Researcher: The target is a FabZ family 3-hydroxyacyl-ACP dehydratase from Lachnospira multipara: MKKNEDGFLYLNKEDIYEYLKNRPPLLMINEAYVKPGEIATSKRVLKEDEWFFKCHFPGNPMMPGVLQQEALFNTAALAIKTIDGNKDKTTNISAISKVKYRRHILPNEEIYIKTYVEKFRRGLGFMKGEIYVATELCMDAEFILVVLDDVISL

The starting binder is a nanobody: QVQLQESGGGLVQAGGSLRLSCAASGTTFKYAVSGWYRQAPGKQREWVAGIIDPPMTNYADFVKGRFTISRDNAKNTVFLQMNSLKPEDTAVYYCNRPERIGGEYIYPWGKGTQVTVSS

Modelled complex:
Amino acid sequence: MKKNEDGFLYLNKEDIYEYLKNRPPLLMINEAYVKPGEIATSKRVLKEDEWFFKCHFPGNPMMPGVLQQEALFNTAALAIKTIDGNKDKTTNISAISKVKYRRHILPNEEIYIKTYVEKFRRGLGFMKGEIYVATELCMDAEFILVVLDDVISL
Amino acid sequence: QVQLQESGGGLVQAGGSLRLSCAASGTTFKYAVSGWYRQAPGKQREWVAGIIDPPMTNYADFVKGRFTISRDNAKNTVFLQMNSLKPEDTAVYYCNRPERIGGEYIYPWGKGTQVTVSS
């Protein structure tokens, strides 16, 4: 991983595999720029032959909202797991709220997935996420990421 | 409220260059997405270029290799460097930055800056 001039780490697909246990076909990202504990941004070109376009929906393909959420979760986990000492910890999503789908995401579009750490303490990440095509906001949500290794029993 | 002010437009000969600026007033989010759009007379507004993060930029095909978007967070300003200008680049250029206020996203537009490329 290389840090750029703005303090962002670049993660390729192999780097992501080291940090995330997620794998295709439910791993929605293959590269990311990450400022640990602060922000992670990933991107992906959605090809016409993506598995989900065949079933969602035949003759009228669009990216499922649940996979848009998954893209947010994959990206946000990198912002947390790249914090020193977190690489091998287990993360889960405990809640998602305020989900808004503003625009369909279609075949051949390139999506940009931005996730922010609003607050992180005691193993709880209060996250915000956005998905863009070009610079148009397509989807946004708030969610809670839990680092299971750090959470005192609730 | 955030307000956007575009500047740097003007009249230029084909093959020339211009640098547009988009200054934002007020406090803005340092990771906000910013974009440039253009509208020629009688046409719909079209996306030109975007900056998602400092390392992530994107461009419409018709400007790729000729235009460069950049951002100076200290000055709260986004730039569009336009090189190898063509008459078909003639338009009013607008910047846009989605902003989150009170949990809602708003999309303020500036007044635009006229770019005219003579043949």

How does it sit?

Modeller: All structures and binding effects here are computed predictions, not measurements. Numbering is sequential along each chain, not by an antibody scheme. The nanobody mainly covers the target's strands. CDR1 meets target Glu38, Lys114 and Tyr116, CDR2 lies against Phe8, Thr41 and Tyr112, and CDR3 reaches Lys128, Glu130 and Leu137. Binder framework residues Tyr37 and Trp47 meet the target loop at Ala134 and Thr135.

Researcher: D53S replaces a CDR2 aspartate hydrogen-bonded to target Thr41. Would it outcompete the starting design?

Modeller: Plausibly yes, by prediction, and it becomes the template, our best design so far. Serine keeps the hydrogen bond, so the site probably suits a small polar group without a charge.

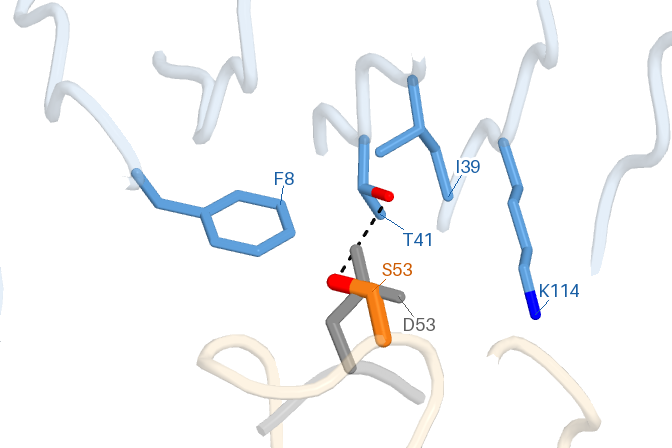
D53S near target Phe8, Thr41 and Lys114, with the old side chain gray, the new one orange and target residues blue. Only one of the repeated predictions is pictured each time, with dashes for its possible hydrogen bonds; the text counts only contacts that most of the models share.

Researcher: In CDR1, Tyr31 touches target Phe8, Glu38, Ile39 and Lys114, while Val33 touches Tyr132 and Thr135. Does Y31G/V33R gain or lose affinity?

Modeller: It loses a great deal of predicted affinity, and the model cannot place it reliably. Removing a ring and forcing a long cation into a valine's space could each be responsible.

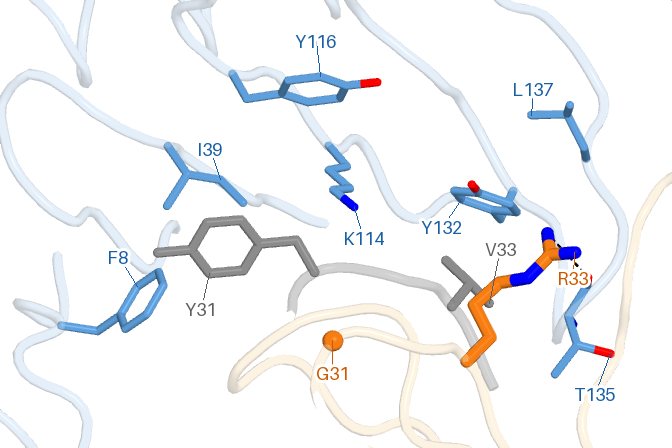
Y31G/V33R near target Ile39, Lys114, Tyr116 and Tyr132.

Researcher: P98V/E99Q changes CDR3 residues that make no consistent target contact. Does it reduce affinity?

Modeller: No, predicted affinity increases, and this is the new template. Val98 rests against target Tyr132 and Leu137, while Gln99 stays unengaged. The added hydrophobic contact is a likely reason, though the mutations aren't separated.

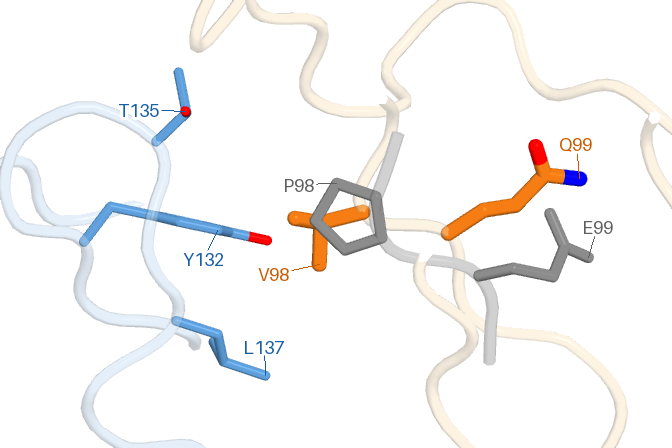
P98V/E99Q near target Tyr132, Thr135 and Leu137.

Researcher: Binder Gly35 and Ile51 graze target Thr135, and Tyr105 hydrogen-bonds to Glu130 while lying against Leu137 and Asp140. Does G35D/I51F/Y105L make it stickier?

Modeller: No, it is predicted to be far less sticky. Asp35 hydrogen-bonds to target Thr135, but binder Tyr37 loses its own bond there. Phe51 makes no steady contact, and Leu105 gives up the Glu130 bond. Disturbance around Thr135 may contribute.

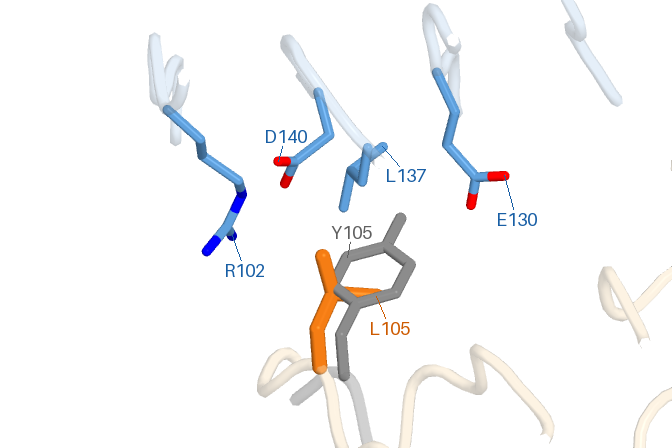
Y105L near target Arg102, Glu130, Leu137 and Asp140.

Researcher: Binder Tyr31 hydrogen-bonds to target Glu38, Ile51 brushes Thr135, and Arg100 pairs with Glu142 beside Lys128. Does Y31L/I51L/R100K enhance binding?

Modeller: No, predicted binding is essentially unaltered, so the template stays. Leu31 trades target Glu38 for Tyr116 and keeps the backbone bond to Lys114, while the new lysine preserves the salt bridge. Tyrosine's bond to Glu38 seems replaceable.

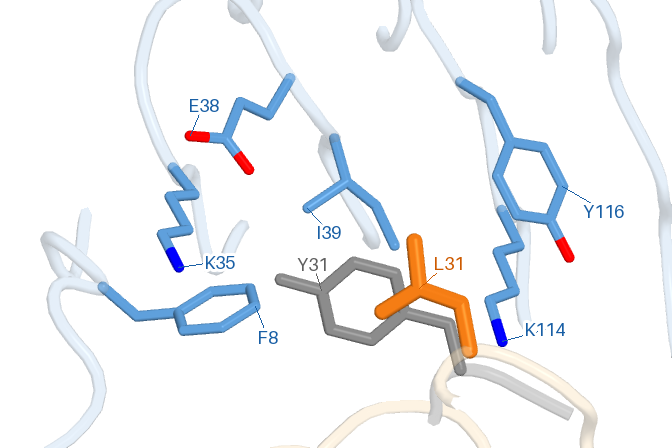
Y31L near target Glu38, Ile39, Lys114 and Tyr116.

Researcher: Rate Y31H/P54E/Y107F. Binder Tyr31 contacts target Glu38, Ile39 and Lys114, Pro54 leans on Phe8, and Tyr107 skims Arg102 and Leu137.

Modeller: Most likely beneficial, the prediction says, and it becomes the template. His31 fits against target Glu38, Ile39 and Tyr116, keeping the backbone bond to Lys114. Phe107 settles on Leu137. Glu54 only brushes Asp6 and Phe8, but binder Ser53 now nestles against Phe8 and Thr41. Closer packing may explain the gain, with no single mutation earning the credit.

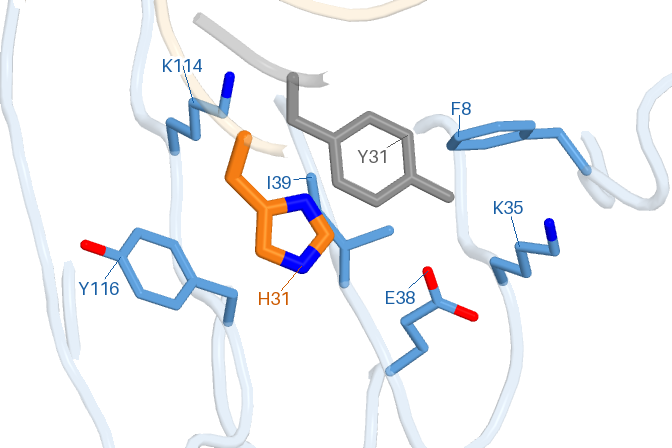
Y31H near target Glu38, Ile39, Lys114 and Tyr116.

Researcher: Binder Val33 sits among target Lys114, Tyr132 and Thr135, with Gly35 near Thr135. Arg100 now pairs with Glu118. Would V33W/G35T/R100K outcompete the template?

Modeller: No, it is predicted to lose by a wide margin. Trp33 spreads toward target Tyr112 and Ala134, Thr35 stays marginal, and the lysine pairs with Glu142. Binder Ile52 loses its backbone bond to Lys114 and Trp47 leaves Ala134, which suggests crowding.

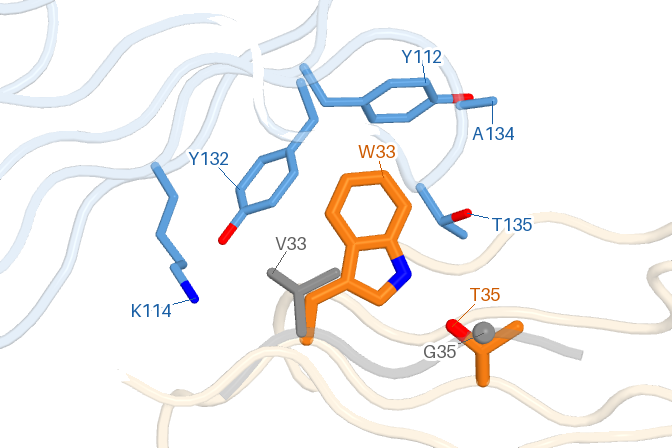
V33W/G35T near target Tyr112, Lys114, Tyr132 and Thr135.

Researcher: Y105L alone removes the ring that contacts target Glu130, Leu137 and Asp140. Does affinity rise or fall?

Modeller: Neither; predicted affinity is conserved, and the template stands. Leu105 retains only target Asp140, but binder Arg100 picks up Glu130, perhaps compensating. The large loss with G35D/I51F/Y105L therefore probably owes more to its other mutations.

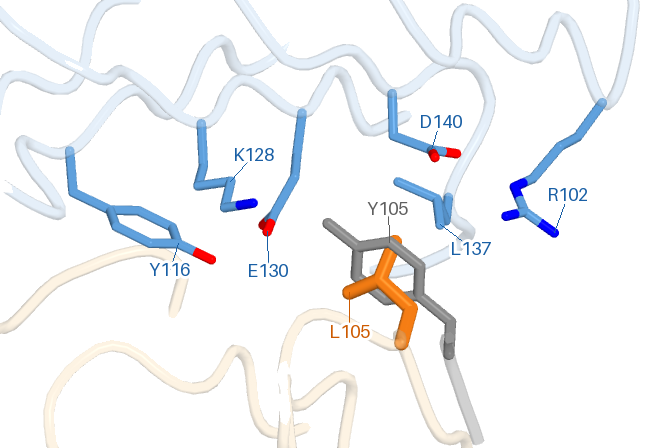
Y105L near target Arg102, Glu130, Leu137 and Asp140.

Researcher: Binder Phe29 touches target Tyr116, Val33 touches Lys114, Tyr132 and Thr135, and Pro55 touches Phe8 and Tyr33. Does F29H/V33M/P55I reduce affinity?

Modeller: Yes, predicted affinity decreases. His29 and Ile55 keep those partners, but Met33 loses target Lys114, and binder Ser53 comes away from Phe8 and Thr41. Replacing the proline may reshape CDR2, though that is not isolated.

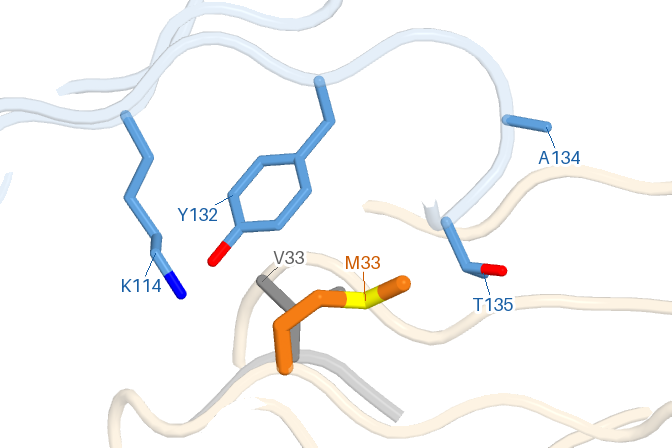
V33M near target Lys114, Tyr132 and Thr135.

Researcher: Binder Arg100 bridges to target Glu118 beside the like-charged Lys128, and Phe107 rests on Leu137. Is R100H/F107N stickier?

Modeller: No, about equally sticky in the model, so it isn't kept. His100 still touches target Lys128 without the salt bridge, and Asn107 disengages. Relief of repulsion may offset the losses, or these contacts may simply be worth little.

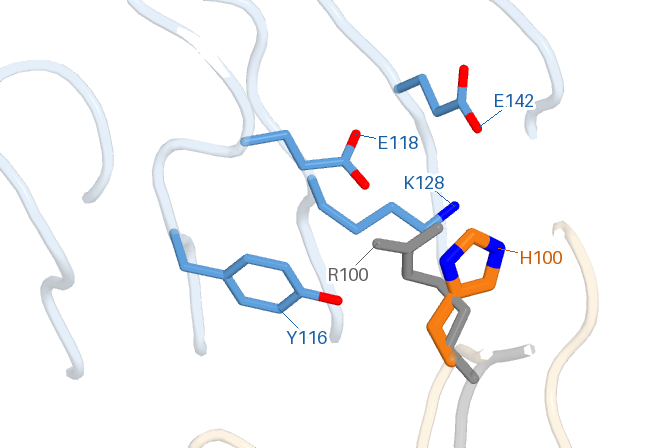
R100H near target Glu118, Lys128 and Glu142.

Researcher: Binder Ala32 is marginal at target Lys114, Ile52 fits among Tyr112, Lys114 and Tyr132, and Tyr105 bonds to Glu130. Does A32W/I52M/Y105R enhance binding?

Modeller: No, it reduces predicted binding. Trp32 adds a backbone bond to target Lys114, but Met52 shifts its packing from Lys114 to Thr135, which binder Val33 loses. Arg105 touches only Leu137. Either the altered fit or the new charge could be the cost.

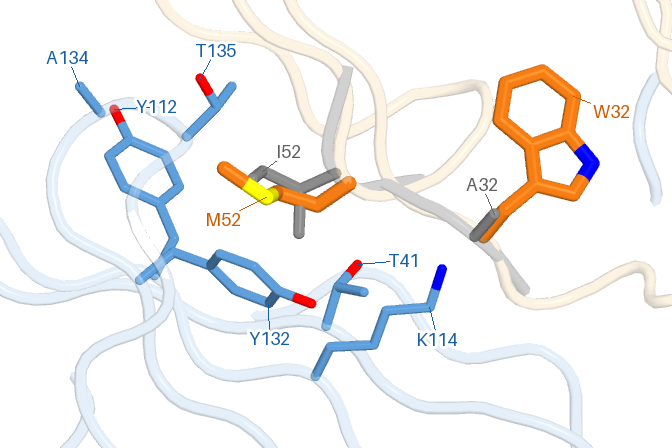
A32W/I52M near target Tyr112, Lys114, Tyr132 and Thr135.

Researcher: Rate I52K. Besides lying between target Tyr112 and Tyr132, the isoleucine touches Lys114 and bonds to it through the backbone.

Modeller: Very harmful, by prediction. The nanobody adopts a different pose, with Lys52 only skimming target Asn108, Glu109 and Glu110. The original site probably cannot accommodate a positive charge between aromatic rings and next to another lysine.

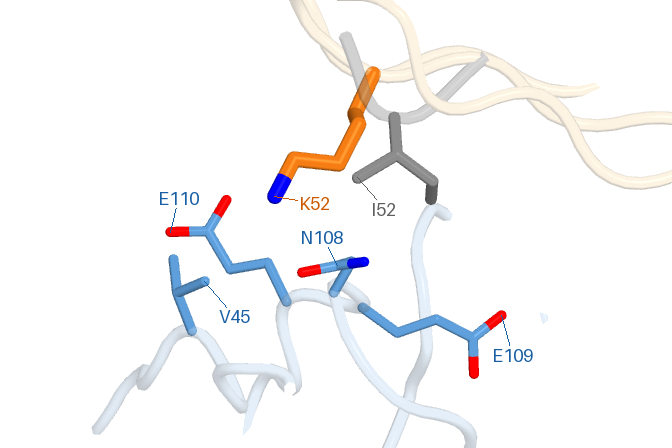
I52K near target Asn108, Glu109 and Glu110, with the template superimposed on the mutant's pose.

Researcher: Binder Glu104 forms a salt bridge with target Lys100. Would E104Q outcompete the template?

Modeller: Plausibly not; their predictions look evenly matched, so we keep the template. Gln104 has no lasting contact. A salt bridge to a target loop may be too exposed to water to contribute much.

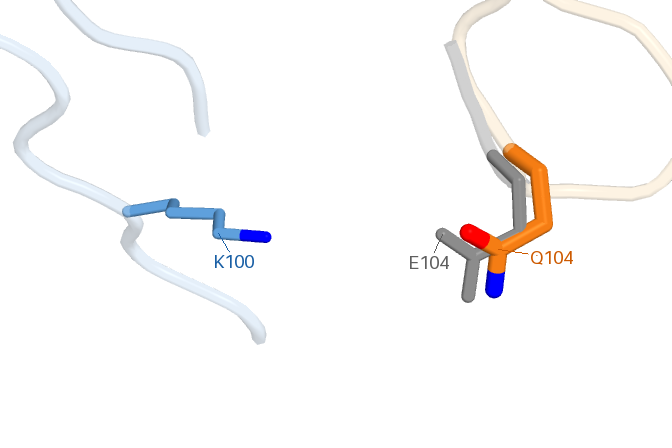
E104Q near target Lys100.

Researcher: Y105K puts lysine where tyrosine meets target Glu130, Leu137 and Asp140. Does it gain or lose affinity?

Modeller: It loses predicted affinity. Despite the nearby acids, Lys105 finds no stable partner. Since leucine is tolerated, an uncharged side chain that can lie against the surface seems more useful than a complementary charge.

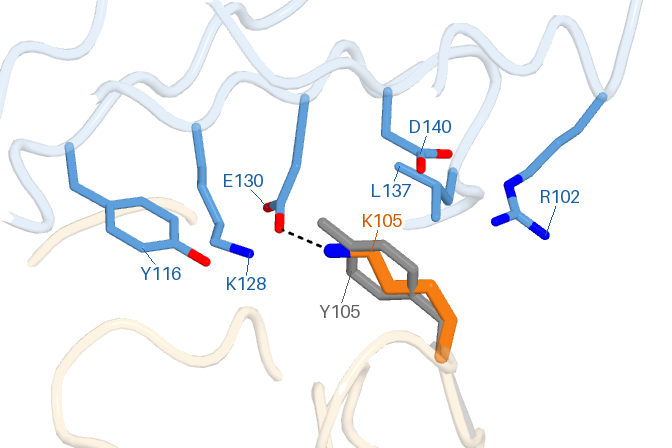
Y105K near target Arg102, Glu130, Leu137 and Asp140.

Researcher: Binder Gly35 only just reaches target Thr135. Does G35Y reduce affinity?

Modeller: Yes, computed affinity drops. Tyr35 presses against target Thr135, but binder Val33 loses that contact, Trp47 leaves Ala134, and Ile52 loses its backbone bond to Lys114. Glycine probably leaves room for the target loop.

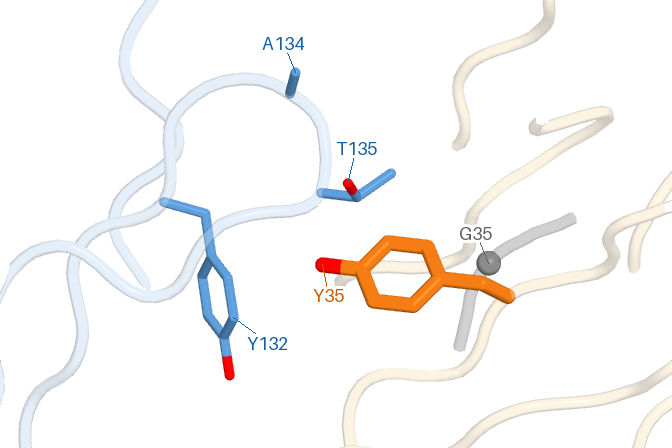
G35Y near target Tyr132, Ala134 and Thr135.

Researcher: Binder His31 touches target Glu38, Ile39 and Tyr116, Met56 spans Tyr33, Thr41, Ser42, Lys43 and Tyr112, and Tyr105 bonds to Glu130. Is H31T/M56D/Y105E stickier?

Modeller: No, far less sticky in the prediction. Thr31 keeps only its backbone bond to target Lys114. Asp56 gains a hydrogen bond to Thr41 and a salt bridge to Lys43 but loses Tyr112, and Glu105 hardly engages. The new polar contacts apparently cannot replace the lost packing.

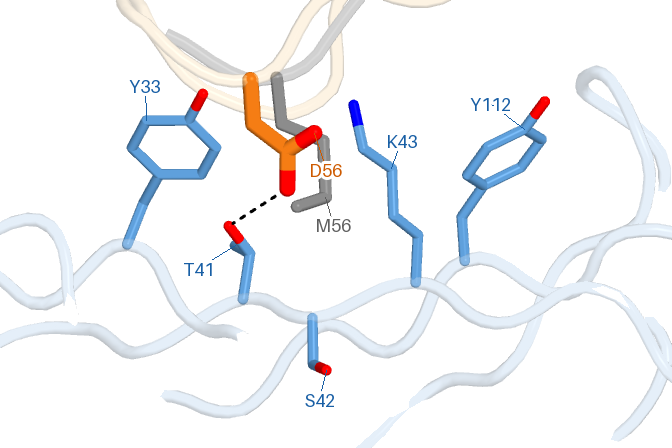
M56D near target Tyr33, Thr41, Lys43 and Tyr112.

Researcher: V33D replaces the valine lodged among target Lys114, Tyr132 and Thr135. Does it enhance binding?

Modeller: No, it sharply reduces predicted binding. Asp33 forms a salt bridge with target Lys114 and a hydrogen bond to Tyr132, but also sits near Glu130. Repulsion and the cost of burying a carboxylate probably outweigh those bonds.

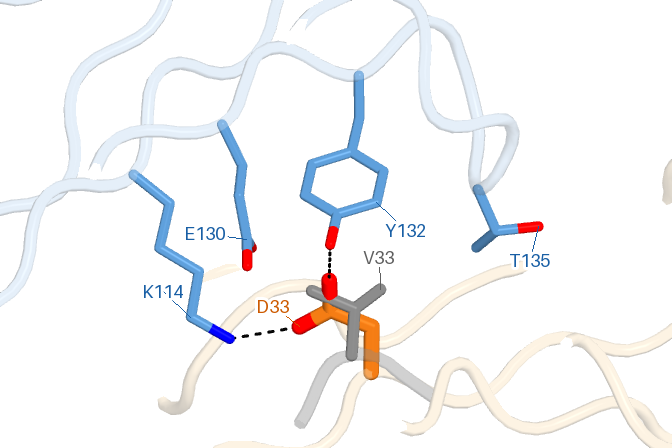
V33D near target Lys114, Glu130, Tyr132 and Thr135.

Researcher: Rate N96F/R100K. Binder Asn96 grazes target Thr135, and Arg100 pairs with Glu118 beside Lys128.

Modeller: Neutral, most likely, as modelled. Phe96 rests on target Thr135 and the lysine pairs with Glu142. The contacts don't explain why the extra packing brings no gain.

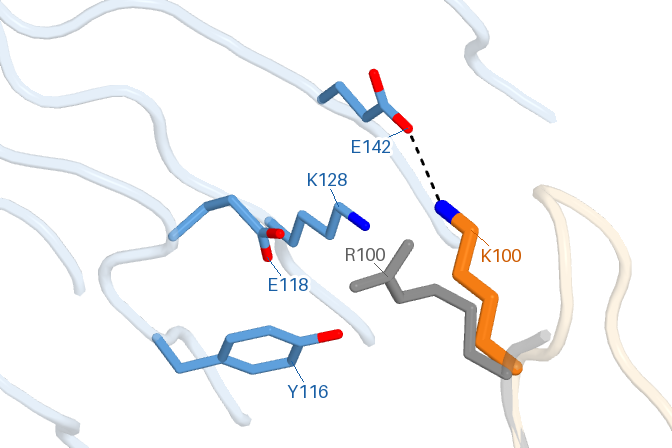
R100K near target Glu118, Lys128 and Glu142.

Researcher: Which design is best overall?

Modeller: The template carrying Y31H/D53S/P54E/P98V/E99Q/Y107F. It is predicted to bind far better than the start, with a confidently modelled interface.

Its sequence is: QVQLQESGGGLVQAGGSLRLSCAASGTTFKHAVSGWYRQAPGKQREWVAGIISEPMTNYADFVKGRFTISRDNAKNTVFLQMNSLKPEDTAVYYCNRVQRIGGEYIFPWGKGTQVTVSS

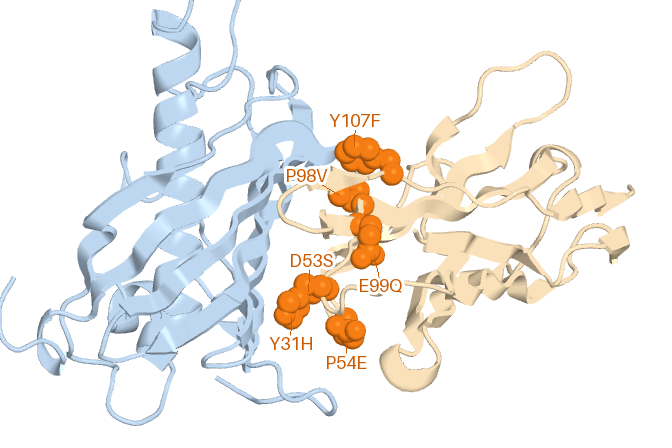
The whole final complex, with the target pale blue, the binder pale orange and side chains that differ from the start as orange spheres.

Researcher: What does this target want from a binder?

Modeller: The predictions favor compact hydrophobic side chains, Val33 and Ile52, against the target's Tyr112, Lys114 and Tyr132 patch, and glycine at binder position 35 beside the Thr135 loop. They also favor small, neutral serine at 53 for target Thr41.

Evidence from combined mutations supports histidine, tyrosine or leucine at binder position 31, valine at 98 against target Tyr132 and Leu137, and retaining Pro55 and Met56. Binder position 105 accepts tyrosine or leucine, while 100, 104 and 107 appear forgiving.

The predictions argue against charges at binder positions 33, 52 and 105, extra bulk at 33 and 35, and giving up close packing to gain a salt bridge.